Our target is exosome complex component CSL4.

Here is its sequence: MTNKESDKCLICTPGQRICLSDNQYIGGAGTYTRQGYITSCLAGVVKVTSQHDKRILIEVRSGKEQTVVPSAGDVVTARVTQINPRWARCAILCVKDIVLAEPFRGQLRKEDVRATEKDRVEMYKCFRPNDIILARVLSLGDAHSYVLSTAENELGVVIAYSEEGTPMVPVGWQEMQCPKTYVKELRKVAKVLPETISNENATGV

And here is the starting minibinder: GLREEAKKAVEEFAKEMEENPEEMALLDEILGEPVMEILEEVINKLEEFSEKELKEILEARKKARSRFIFMIFLWRLLQRHNQ

Backbone model:
Amino acid sequence: MTNKESDKCLICTPGQRICLSDNQYIGGAGTYTRQGYITSCLAGVVKVTSQHDKRILIEVRSGKEQTVVPSAGDVVTARVTQINPRWARCAILCVKDIVLAEPFRGQLRKEDVRATEKDRVEMYKCFRPNDIILARVLSLGDAHSYVLSTAENELGVVIAYSEEGTPMVPVGWQEMQCPKTYVKELRKVAKVLPETISNENATGV
Amino acid sequence: GLREEAKKAVEEFAKEMEENPEEMALLDEILGEPVMEILEEVINKLEEFSEKELKEILEARKKARSRFIFMIFLWRLLQRHNQ
């Protein structure tokens, strides 16, 4: 077994704990924090960057060449990063089943949220920052952003976090509920499979 | 029987997730708990699921267009069952 390390490179695997998350170390691209540790999402190279406030940013960059880019018609998994009344910005995390080495930018326009009643869409009632959504790529957009749509019943929010940080479950076509507090929030919920959301007129508890 | 078919489907899916560690790590982050712990709990609770729930698992396995979608389905099913 040959083990050869590049000079000054730290290599990690998906799910590998990198270091303790504290006031000095923060996680960035390619990482998440669980149980107090900055943990890698990717197989790749750990990148360490000193911040202006003396904190140290920990990122993971894929060591593999990125061979997949979004194309028109693809369904992608994205995180909502910013919302205003006319659009949402998204980070495209996956194309189909392939986790991207580096997220692509996406834009979800108000008119692309629902197939009908487009004028009545209120972005804040459909999405919130940090939501995980399924969306279809409509086009490559301008040079900076892919144009996305959730105008299909199977597209929209699949995971949203409550105000307390707990992933919510759908309880209707337009509502999700925190399983701990039972508080409900409005979302454009994706109907990803027949059993998840019914045509019920009442919300369950 | 139906229960044994559902068990096989979830066990095969768990193997697929182990073969795709980057996807599993992303789902760990998104769901806030380890995917393999969720799948183990689903398997352990198969004896408690109704015939309807078992049929839903088998239908979801056929219809889900991605591993991501089937995992979200299983997570939601477990949340619904535990309520």

Every structure and binding effect we discuss is computed rather than measured.

We begin with the binder substitution F68Y. Versus the template, meaning our best design so far, it is predicted to bind worse. F68, in helix 5, rests against target T77 and V158. Tyrosine meets target C94 instead, and binder I72 loses target I159. The added hydroxyl may make the ring too long for its seat.

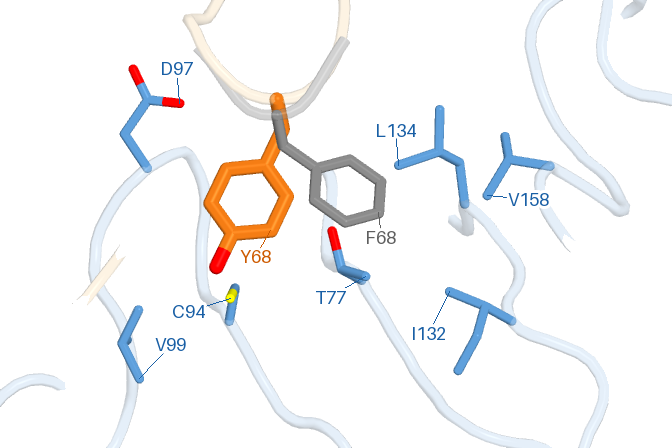
F68Y near target T77, C94 and V158, with the old side chain gray, the new one orange and target residues blue. Throughout, dashed lines are the polar contacts of just the one model drawn; the description keeps to bonds found in a majority of the models.

The variant bearing I69T is expected to engage the target less tightly than the template does. Isoleucine, also in helix 5, nestles among target L134, V192 and L193, whereas threonine only grazes the first two. Binder R76 also loses a hydrogen bond to the target backbone. A small polar side chain probably suits this greasy patch poorly.

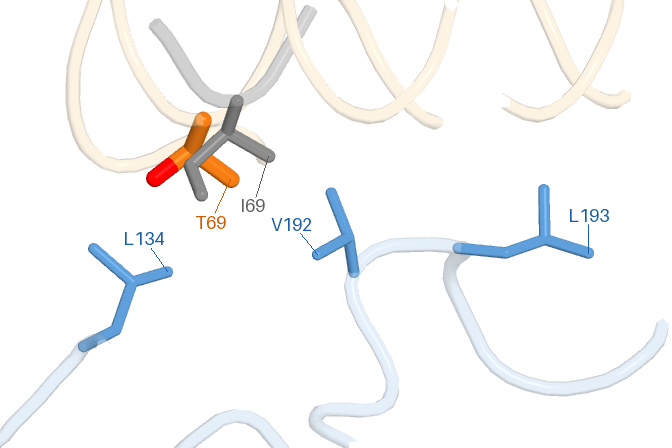
I69T beside target L134, V192 and L193.

If we test E22Y/A60S, it should come out level with the template. In helix 2, tyrosine trades target L42 for a broader surface including I11, A43 and E65. In helix 4, serine retains little of alanine's contact with target L193. The binder shifts, and gains and losses may cancel.

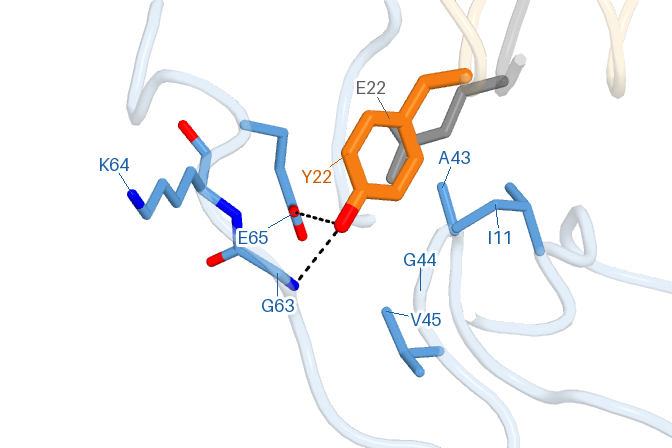
E22Y among target I11, A43, G63 and E65.

Against the template, A25P/D28V is predicted to bind far worse. The contacts hardly explain it: position 25 still touches target C41, and D28 was only brushing target Y32. Proline may distort helix 2, and valine is a mediocre helix former, but we cannot separate their effects.

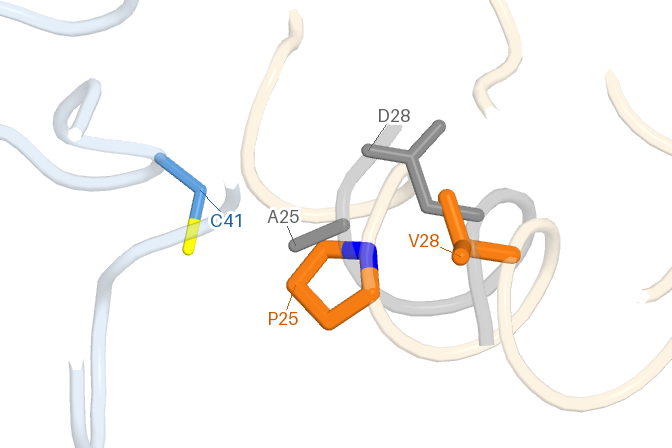
A25P/D28V near target C41, with the old binder laid onto the new pose.

With L26F/I30L, the modelled binder holds on as tightly as the template. Both helix 2 positions stay hydrophobic. Phenylalanine keeps target L93 and V99 and adds C94, while leucine preserves the contacts with target I132, I159 and Y161. This surface seems to accept several nonpolar shapes.

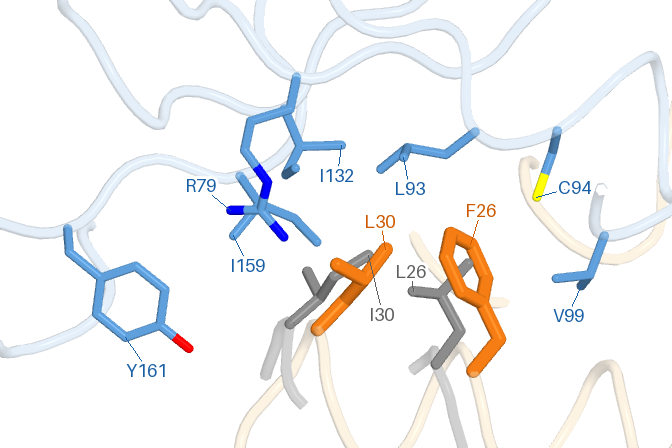
L26F/I30L against target L93, C94, V99, I132 and I159.

Now take E23L, which by prediction comes out ahead of the template. The helix 2 glutamate sits near target D97, negative beside negative. Leucine lies against that aspartate instead, the pose adjusts, and binder R67 gains a salt bridge to it. Relief of repulsion is the likely reason. We carry E23L forward in our new template.

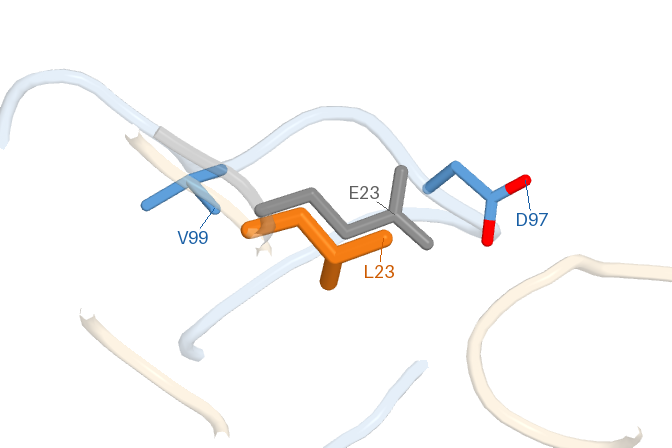
E23L beside target D97 and V99.

Versus this template, R67K/F68N is computed to bind equally well. Lysine preserves the salt bridge from helix 5 to target D97. Asparagine gives up the ring's packing but hydrogen-bonds to target T77 and the backbone of K96. Those bonds may compensate, suggesting that tyrosine's trouble here is fit more than polarity.

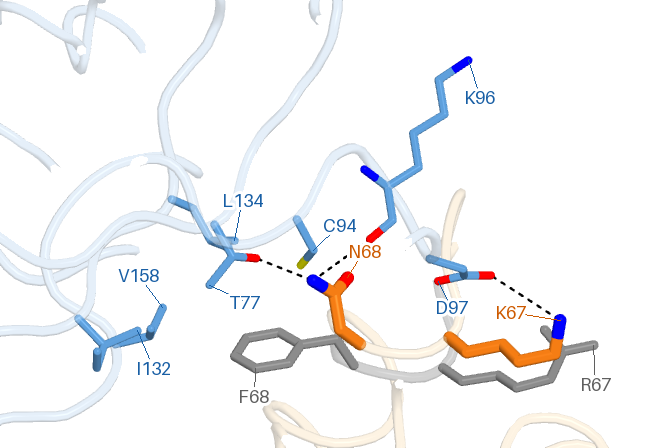
R67K/F68N near target T77, K96 and D97.

The variant carrying A60L/R76K is expected to grip as firmly as the template. Position 60 touches target P194 either way. Lysine exchanges arginine's hydrogen bonds to the target backbone at V158 and A190 for one at M168. The binder moves, bringing its K52 and E56 onto target T196, with no apparent net benefit.

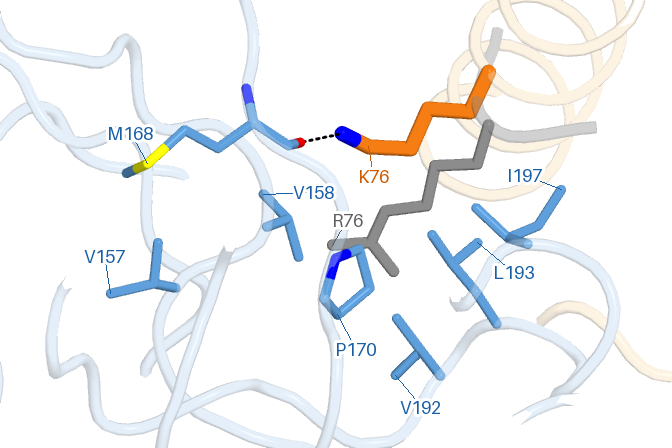
R76K among target V158, M168, P170 and L193.

Put E29P to the test, and it should finish even with the template. In the template, this helix 2 glutamate only skims target R79, so there seems little to lose. Proline finds no lasting partner, and the pose shifts. The contacts do not tell us why the helix tolerates it.

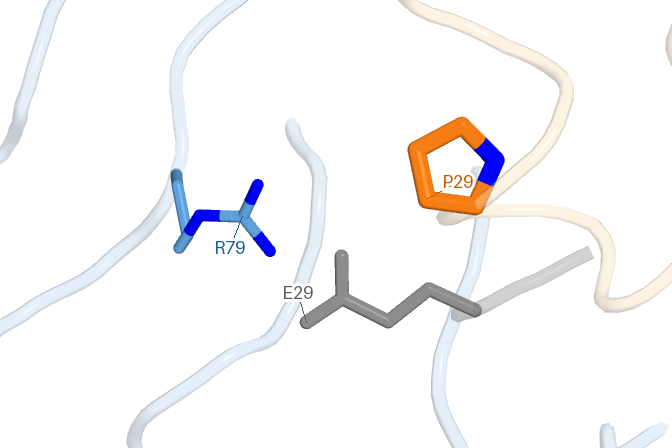
E29P beside target R79.

Compared with the template, F73M is predicted to bind just as well. Methionine keeps this helix 5 position against target L193 and also reaches V192, while the binder resettles and its F68 loses target L134. A flexible hydrophobic chain can apparently stand in for the ring.

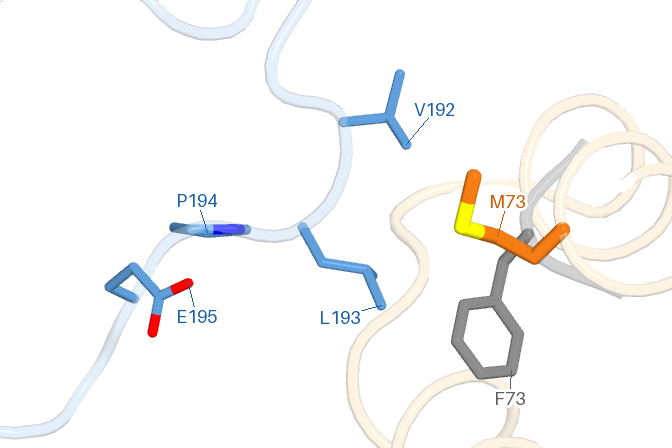
F73M alongside target V192, L193 and P194.

The binder with E19P/L31K engages, in the model, as tightly as the template. Position 19, in helix 1, has no stable target contact before or after. In helix 2, K31 still leans on target I159, presumably through its hydrocarbon stem, though the backbone hydrogen bond to target Y161 goes.

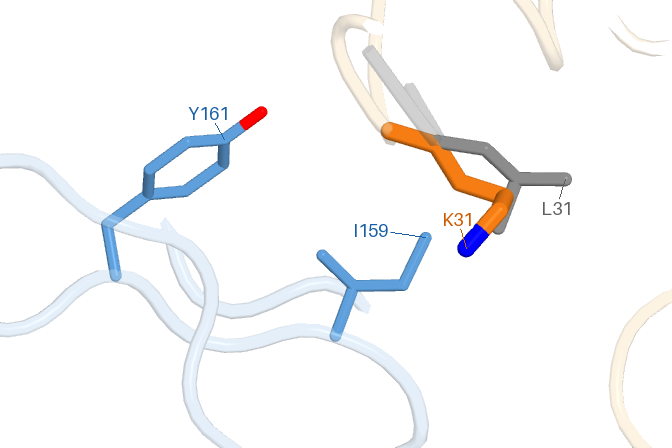
L31K near target I159 and Y161.

If we try I30L/G32Y, we expect it to beat the template. Leucine retains isoleucine's contacts, and the loop tyrosine lies against target Y161, which glycine scarcely reaches. Helix 2 also picks up target P14, C41 and R34. The extra contact may help, although neither substitution is tested alone. Both enter the template.

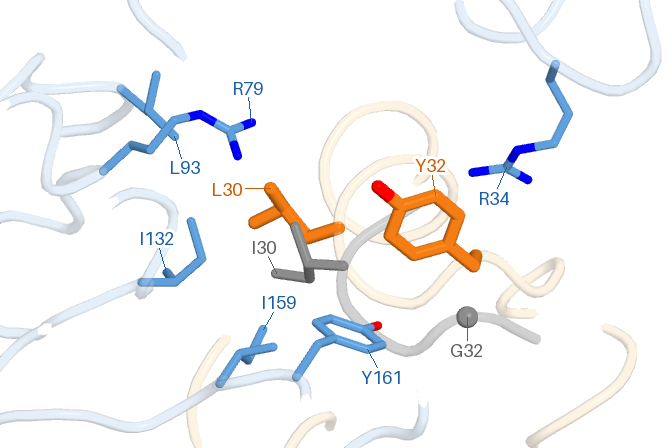
I30L/G32Y with target R34, I132, I159 and Y161.

Versus the updated template, D28E/I69V has about the same predicted affinity. The longer glutamate forms a salt bridge with target R34 and a hydrogen bond with target Y32. Valine touches target V192 and L193 but releases L134. Since valine is threonine's size, nonpolar character may be what matters at 69, though E28 could be masking a cost.

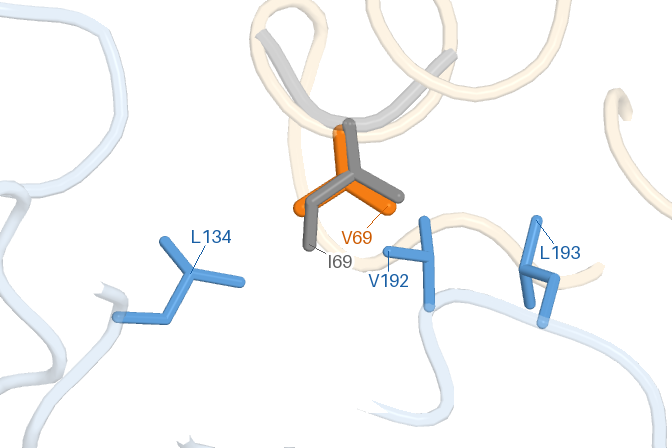
I69V against target L134, V192 and L193.

The variant bearing Y32G/W75F is predicted to hold the target more tightly than the template does. The restored glycine replaces ring packing with a backbone hydrogen bond to target Y161. In helix 5, phenylalanine keeps target P167 and lets go of I159, while binder Q79 gains a hydrogen bond to the P167 backbone. Perhaps the smaller ring lets the helix settle, but the credit belongs to the pair. We keep both.

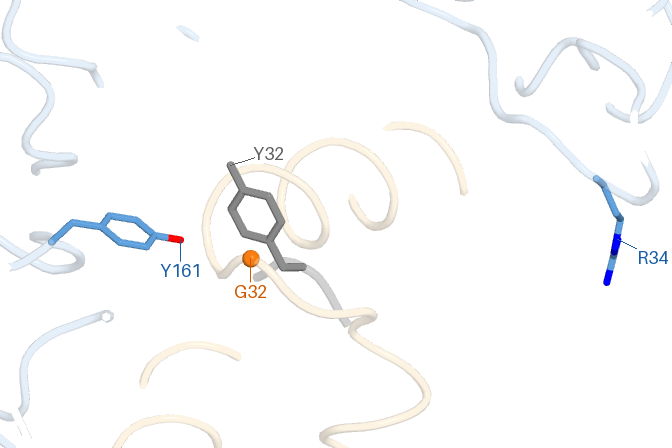
Y32G near target R34 and Y161.

Tested against that template, R76Q should draw level. Arginine hydrogen-bonds to the target backbone at V157, A190 and G204, while glutamine does so at V158, and both touch target P170. Reaching the backbone seems to matter more here than carrying a charge.

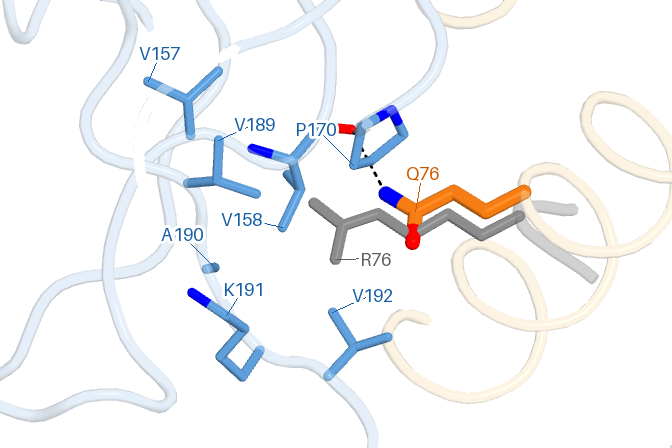
R76Q among target V157, V158, P170 and A190.

Relative to the template, Q79W is predicted to bind worse. This helix 5 glutamine hydrogen-bonds to the backbone of target P167 and M168. Tryptophan keeps contact with target V169 and adds P179, but forfeits those bonds, and the extra packing probably cannot repay the loss.

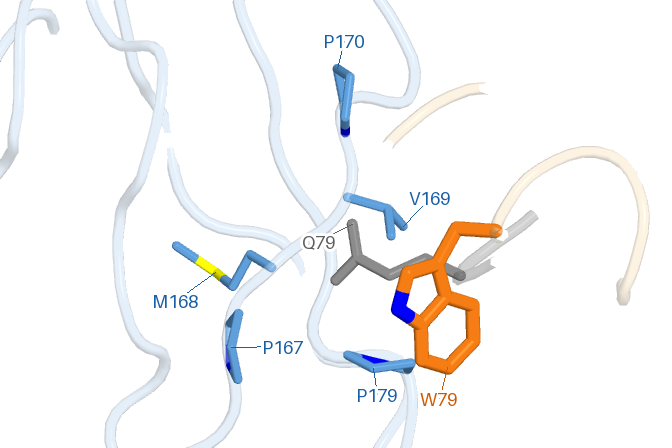
Q79W beside target P167, M168, V169 and P179.

So our best design is E23L/I30L/W75F, with position 32 back at glycine, and it is predicted to bind far better than the start.

Here is its sequence: GLREEAKKAVEEFAKEMEENPELMALLDELLGEPVMEILEEVINKLEEFSEKELKEILEARKKARSRFIFMIFLFRLLQRHNQ

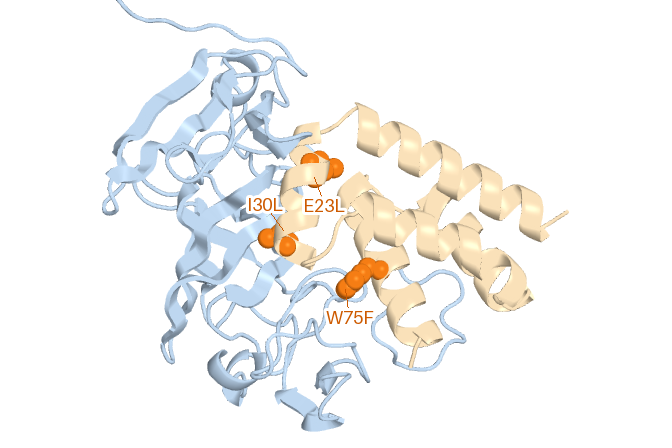
The final complex, with the target pale blue, the binder pale orange and the side chains of E23L/I30L/W75F as orange spheres.

What, then, does CSL4 want from a binder? The predictions favor a nonpolar face on helix 2, where binder L23, L26, L30 and L31 cover target V99, L93, I132 and I159, and the backbone from 30 to 32 bonds to target Y161. Near target D97, they favor leucine at binder position 23, the one gain isolated to a single substitution, with a positive side chain at 67 supplying a salt bridge.

On helix 5, they favor hydrophobic residues at 69, 72 and 73, and hydrogen-bond donors at 76 and 79 that reach the target backbone. Binder position 68 takes phenylalanine, or asparagine when paired with K67, and F75 with G32 is preferred over the bulkier W75 with Y32. They steer us away from an acid at 23, tyrosine at 68, threonine at 69, tryptophan at 79 and, most strongly, the A25P/D28V pair.